Fitting a minibinder to a YafQ family toxin

How can a small helical protein hold a surface where oily and charged side chains lie side by side? The target, a type II toxin-antitoxin system YafQ family toxin from Verrucomicrobiota, poses this problem across helices and strands. A binder must cover nonpolar groups while leaving nearby charges with water or a partner. Every structure and outcome here is computed, and nothing rests on a binding measurement.

Target sequence: MRRLVRTSQFKRDFKKRILIAADEVALADVLDRLVAGAPFEPRHRDHSVKGTRDRIRDCHVKSDLVLLYQIEGDIVILRRLGTHSDLFE

Starting binder: SAAERLKLARYYERIVKEERKRMIVERDRLKREKPGSEEYKNIKLELDRMDVLMPAYDAAMKAGDARQANMIAMILWNLTP

A model of the two together, with the target as the first chain:
Amino acid sequence: MRRLVRTSQFKRDFKKRILIAADEVALADVLDRLVAGAPFEPRHRDHSVKGTRDRIRDCHVKSDLVLLYQIEGDIVILRRLGTHSDLFE
Amino acid sequence: SAAERLKLARYYERIVKEERKRMIVERDRLKREKPGSEEYKNIKLELDRMDVLMPAYDAAMKAGDARQANMIAMILWNLTP
Repeated sequence: MRRLVRTSQFKRDFKKRILIAADEVALADVLDRLVAGAPFEPRHRDHSVKGTRDRIRDCHVKSDLVLLYQIEGDIVILRRLGTHSDLFE
Repeated sequence: SAAERLKLARYYERIVKEERKRMIVERDRLKREKPGSEEYKNIKLELDRMDVLMPAYDAAMKAGDARQANMIAMILWNLTP
């Protein structure tokens, strides 16, 4: 099982958002899969972020809620949380 | 495994309980010093949410529902600074 670590930017992203209960549950499901090493569903559209030297991945927690994360050994680093527009524009 | 998830949930529970003590002190300070502030509003909301979620976590642990317990623990953990 991996452990989770939050970056300062992830913490700010999380505080800025008003998450409804469904969003919190959807995020927790994704995090449970990451710590367990379990596969994602096709709807998560998990993929590499192009143009970064770090191995940053993009997972769609929900259709308009994106988690940017990175795996370093037995640690999952939570980097960003927001809409695609918030994170890439 | 279920056993590994429960162990991980206990790890987050320990962090959450320790951080919650500090958050209560900070909320009480903000209530006295900055009662109209966004800081006070936010930490009060976070603690109010923890008050709802902690009994749900305890119930999941008692039931041996490892996935549910771990998921609730992660939600609680995300509410900590």

The binder's first helix lies by target M1, L4 and V35, and its second by K15 and E24. Its third helix and tail run from target D32 across to R6 and F14. Each step makes one or more swaps in the binder and is compared with the parent sequence, meaning the best design so far.

Step 1. What does M74→E do in the third helix?

Result: It is predicted to diminish binding sharply. The methionine nestles among target L4, L31, D32 and V35. Glutamate loses these contacts and ends up near the like charge of target E24 in a shifted pose, while binder R5, L8 and Y12 also lose interactions. A charge probably suits this largely oily patch poorly.

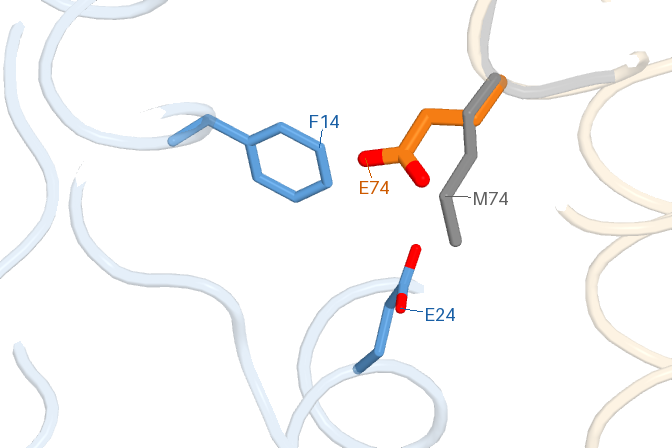
M74→E near target F14 and E24, with the old binder laid onto the new pose, the old side chain gray, the new one orange and target residues blue. Throughout, dashed lines are the polar contacts of just the one model drawn; a bond that most other predictions lack is treated as absent in the text.

Step 2. How does R49→E/N70→D, in the second and third helices, fare?

Result: The pair is far inferior by the score, and no reliable pose emerges. In the parent sequence, R49 forms a salt bridge with target E24 and N70 hydrogen-bonds to target D32. Both swaps would set acid against acid, so repulsion is plausible, but their effects cannot be separated.

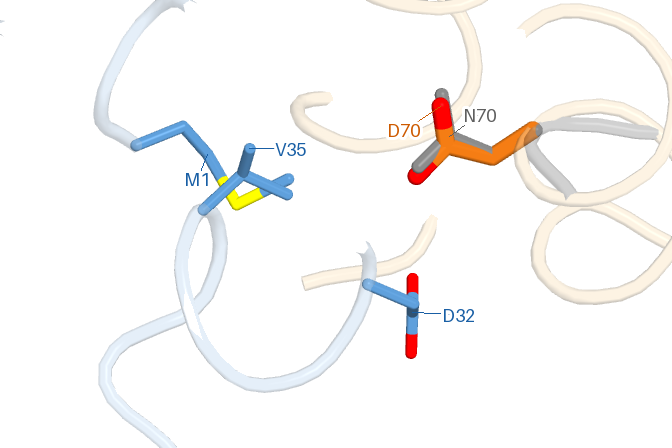
N70→D with target M1, D32 and V35, the variant laid onto the earlier design's pose.

Step 3. What follows from E4→Y/I75→L, in the first and third helices?

Result: These swaps are predicted to be very damaging. Tyrosine still touches target M1, and leucine still rests against target E24 and A28. Elsewhere, binder R5 loses contact with M1 and binder W77 with target L78. Such modest changes do not explain so large a drop, or show which swap causes it.

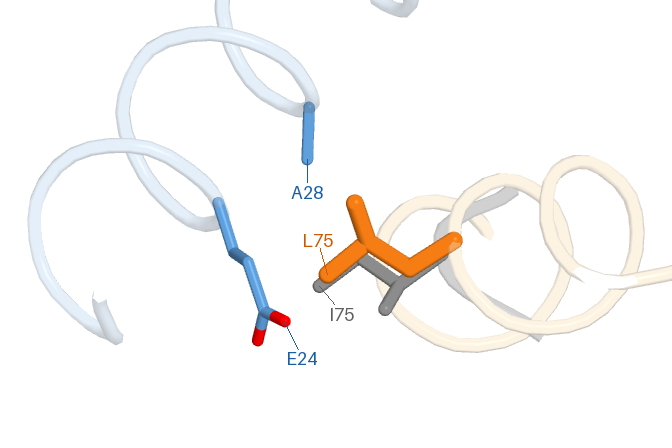
I75→L beside target E24 and A28.

Step 4. What about E4→R/N78→D, in the same two helices?

Result: Predicted binding is greatly diminished. Arginine at position 4 gives up the contact with target M1 and finds no lasting replacement. Binder N78 lies against target F14 and makes a backbone hydrogen bond to target R6, whereas aspartate pairs with target K15 in a different pose. A new salt bridge is no guarantee of a better complex.

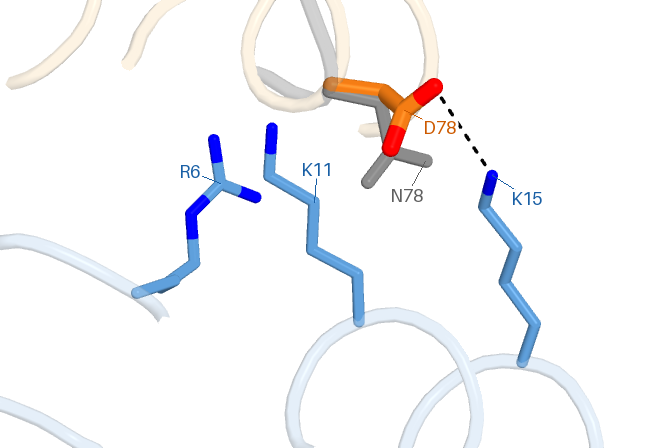
N78→D with target R6, K11 and K15, the old binder laid onto the new pose.

Step 5. How does I75→N affect the third helix?

Result: This swap is inferior by the score. Isoleucine presses against target E24 and A28, which the polar asparagine only grazes. Binder M74 also loses target V35, although P81 gains a backbone hydrogen bond to target R6. The likely cost is poorer nonpolar cover of the target helix.

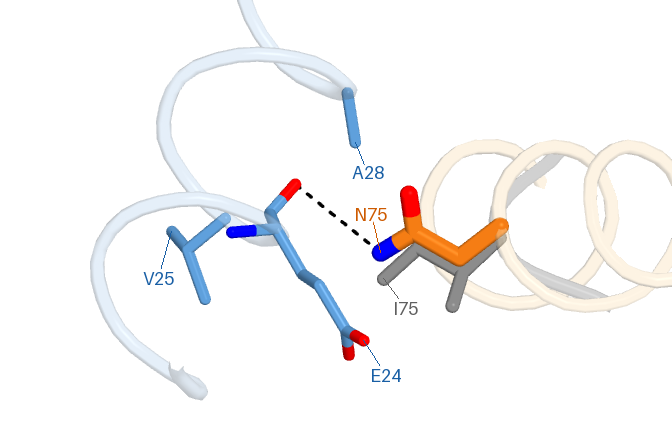
I75→N near target E24, V25 and A28.

Step 6. What happens with E4→T in the first helix?

Result: A large loss of binding is predicted. Glutamate lies against target M1, while the shorter threonine hardly reaches it. Threonine also removes a charge and is less comfortable in a helix. Either might matter, since the faded contact alone is a thin explanation.

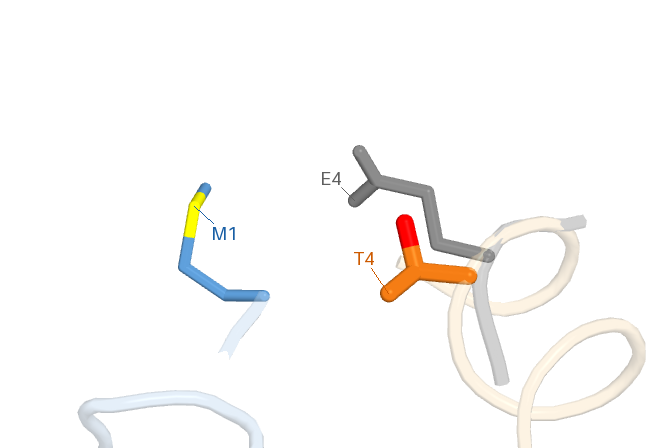
E4→T beside target M1.

Step 7. And R5→F, one position along?

Result: It is predicted to be severely damaging, with no dependable placement of the binder. Arginine contacts target M1 and forms a salt bridge with target D32. Phenylalanine cannot make that bridge, but without a trustworthy pose the cause remains uncertain.

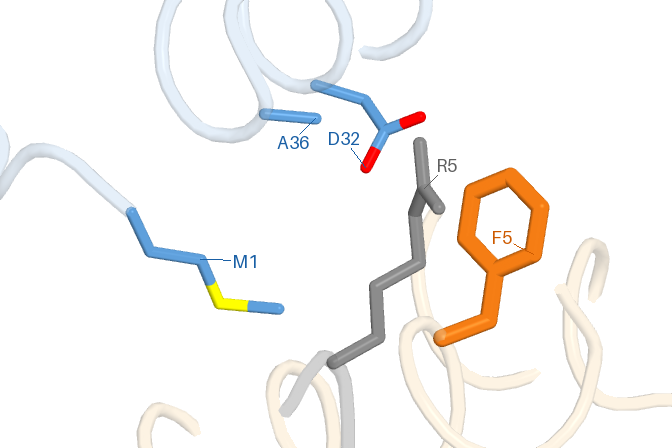
R5→F with target M1, D32 and A36.

Step 8. What does E46→R do in the second helix?

Result: It is predicted to boost binding, and it enters the parent sequence. This is surprising, because a salt bridge with target K15 gives way to two neighboring positive charges. However, binder N42 now touches K15 and hydrogen-bonds to its backbone, and binder L79 reaches target F14. These gains may outweigh both the repulsion and the lost contacts of binder M74 with target V35 and binder W77 with target L78.

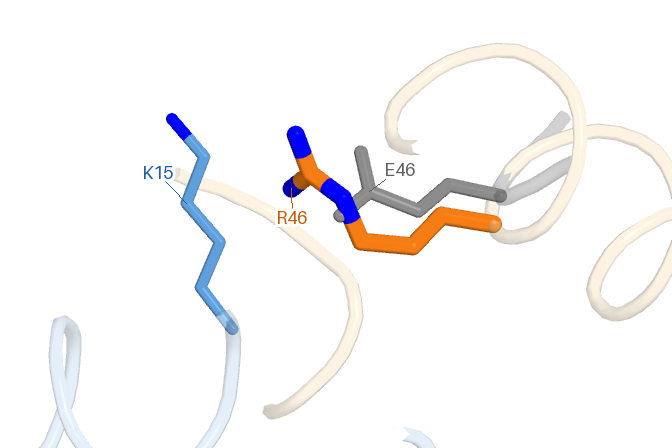
E46→R beside target K15.

Step 9. How does N78→L fare near the end of the third helix?

Result: Leucine is superior by the score and is carried forward. The backbone hydrogen bond to target R6 survives, as it needs no particular side chain. Where asparagine touches only target F14, leucine meets F10, F14 and L27. A nonpolar side chain seems the better match for this aromatic and aliphatic cluster.

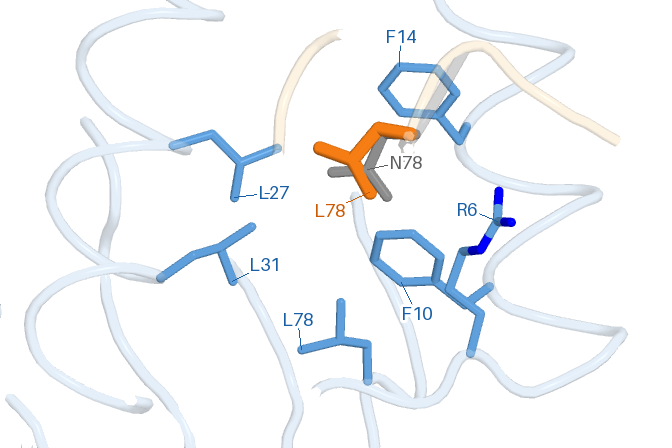
N78→L among target R6, F10, F14, L27, L31 and L78.

Step 10. What comes of R49→K in the second helix?

Result: The swap is predicted to be tolerated, with no clear gain, so the parent sequence keeps arginine. Lysine preserves the salt bridge with target E24 and adds a hydrogen bond to the backbone of target L19. Either long, positive side chain appears to serve.

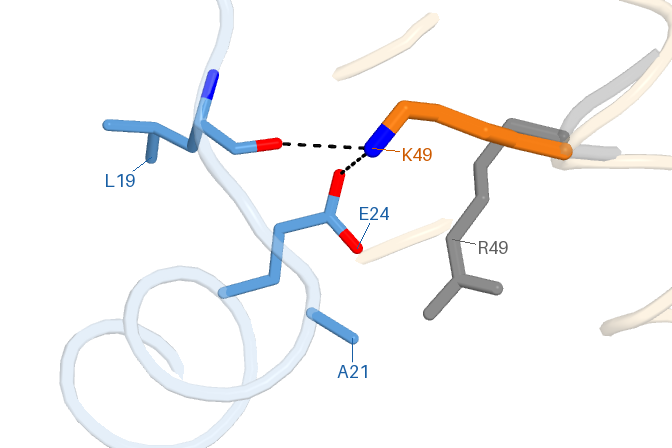
R49→K with target L19, A21 and E24.

Step 11. What is the effect of W77→Y/P81→D, in the third helix and tail?

Result: The pair is predicted to be advantageous, and both swaps join the parent sequence. Tyrosine keeps tryptophan's contacts with target L4 and R6, including the backbone hydrogen bond, but lets go of V5. Aspartate retains the backbone bond that proline by now makes to R6 and adds a salt bridge with target K15.

Nearby, binder M74 regains target V35, binder I75 reaches target L27, and binder L78 trades L27 for side-chain contact with R6. Both the charge pair and the resettled helix could help, and neither swap can be credited alone.

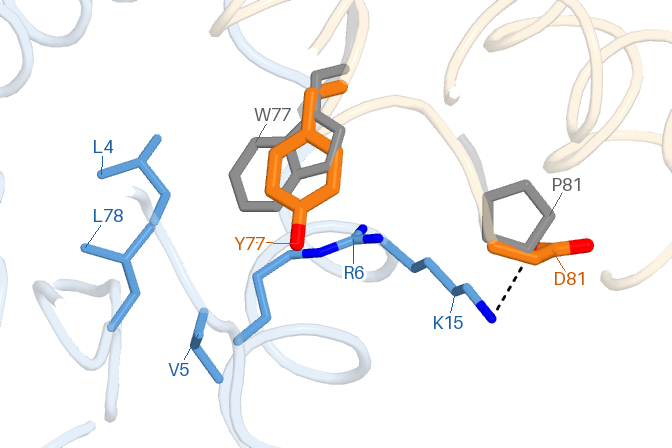
W77→Y/P81→D with target L4, V5, R6, K15 and L78.

Step 12. What does R5→W do in the first helix?

Result: It is about level by the score and is not adopted. Tryptophan gives up the salt bridge with target D32 but spreads over target M1, V35 and A36. Binder R67 gains contact with D32, while both it and M71 lose target D29, and M74 loses V35. Broader cover may offset these losses. The bridge is thus dispensable here, although phenylalanine fares badly in an earlier parent sequence.

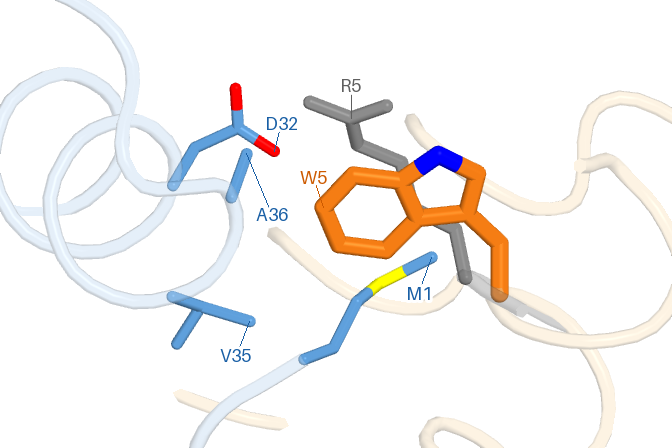
R5→W with target M1, D32, V35 and A36.

Step 13. How does K21→P affect the first helix?

Result: Predicted binding is essentially unchanged, and lysine stays. Neither residue makes lasting contact with the target, though binder L8 picks up target R3. Proline usually disrupts helices, so this neutral outcome is little assurance about the binder's stability.

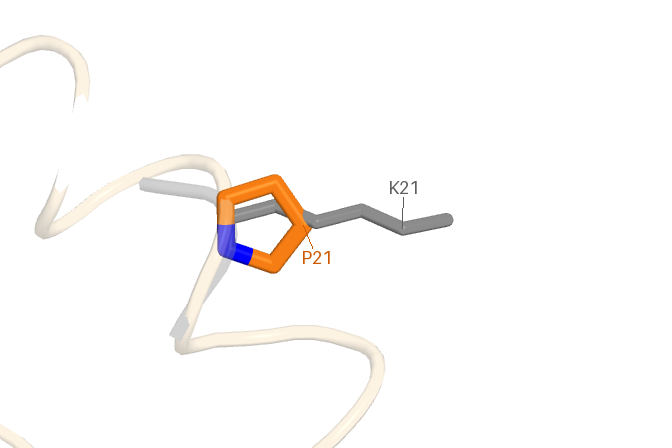
K21→P, with no target residue close enough to be drawn.

Step 14. What happens with R49→Y/Y77→Q, in the second and third helices?

Result: The combination is far inferior by the score. Tyrosine at 49 touches target I18 but abandons E24 and the salt bridge. Glutamine at 77 keeps the backbone bond to target R6 but loses the ring's contacts with L4 and R6. Binder Y12 also stops resting against L4, while binder L45 gains target L19. Either the lost charge or the lost ring could be responsible.

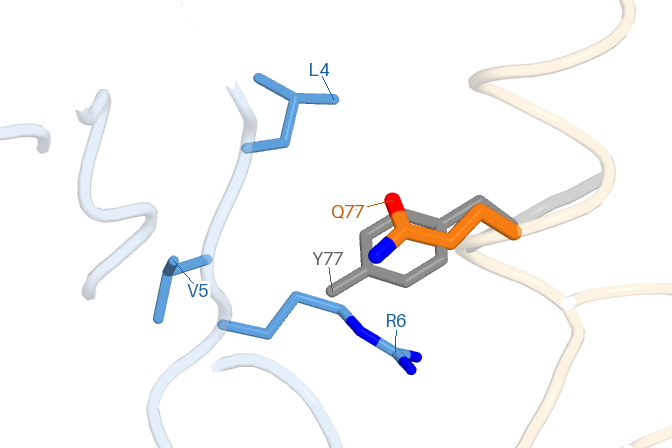
Y77→Q with target L4, V5 and R6.

Step 15. How does T80→W fare in the tail?

Result: It is predicted to diminish binding. Threonine hydrogen-bonds to target R6 through both backbone and side chain, whereas tryptophan merely leans on it. Binder D81 also loses its backbone bond to R6, gaining one to target K15 and a salt bridge with K11. The bulky ring apparently pulls the tail out of a better arrangement.

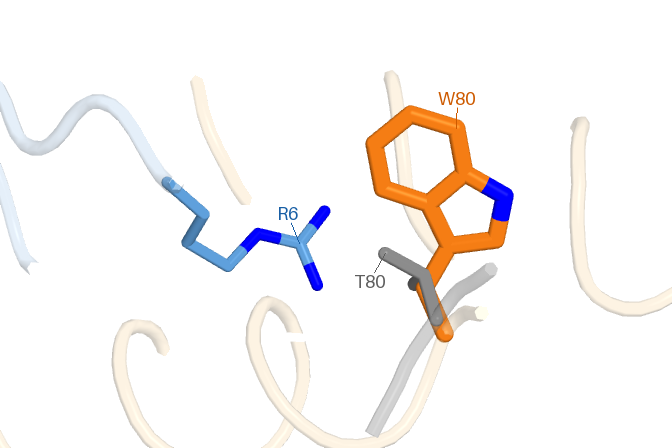
T80→W beside target R6.

Step 16. What does E4→D do in the first helix?

Result: Aspartate is predicted to be tolerated without improving matters, so glutamate remains. Contact with target M1 persists. Since this short acid is accepted and threonine is not, charge may matter more than length, although the two swaps are made in different parent sequences.

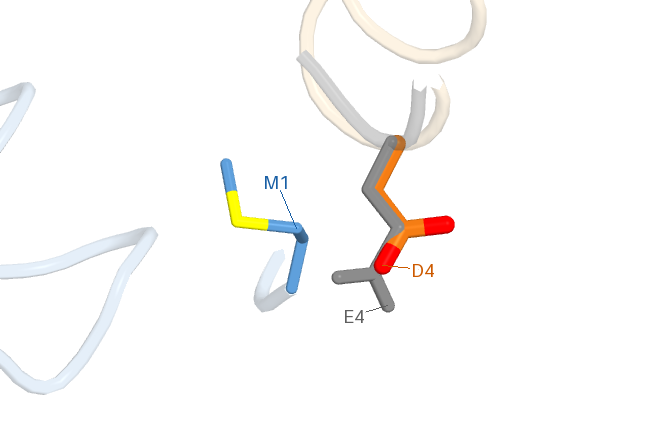
E4→D beside target M1.

The best design carries E46→R/W77→Y/N78→L/P81→D. It is far superior to the start by the score, and its interface is modelled with confidence.

Final binder: SAAERLKLARYYERIVKEERKRMIVERDRLKREKPGSEEYKNIKLRLDRMDVLMPAYDAAMKAGDARQANMIAMILYLLTD

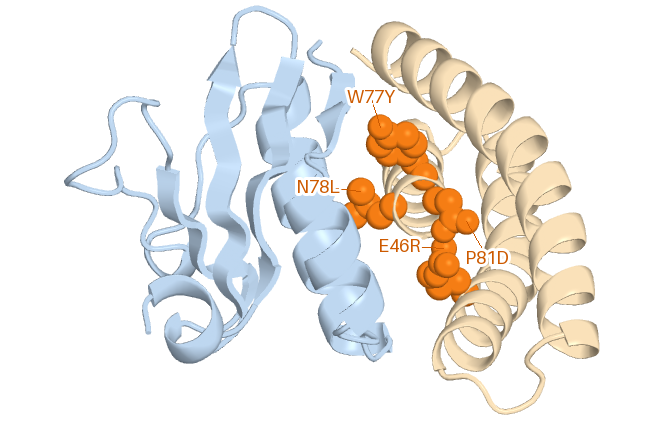
The whole final complex, with the target pale blue, the binder pale orange and side chains that differ from the start as orange spheres.

What does this target want from a binder? The predictions favor a nonpolar face on the third helix: methionine at 74 against target L4, L31 and V35, isoleucine at 75 over target A28, and leucine at 78 against target F10 and F14. An aromatic ring at 77 covers target L4 and R6. The binder's backbone at 77, 78, 80 and 81 hydrogen-bonds to R6, helped by the small hydroxyl side chain at 80.

Around this core, the predictions favor an acid at binder position 4, arginine or tryptophan at 5, and arginine or lysine at 49 facing target E24. Binder Y12 holds target L4 and binder R67 pairs with target D29 and D32, though neither is tested by a swap. Near target K15, the favored design has arginine at 46 and aspartate at 81, so charge pairs are best judged together with their surroundings.

The predictions argue against a charge at 74, a small polar residue at 75, threonine at 4, phenylalanine at 5 and a bulky ring at 80. On the weaker evidence of paired swaps, they also discourage acids facing target E24 and D32, an acid at binder 78, and giving up both the positive charge at 49 and the ring at 77.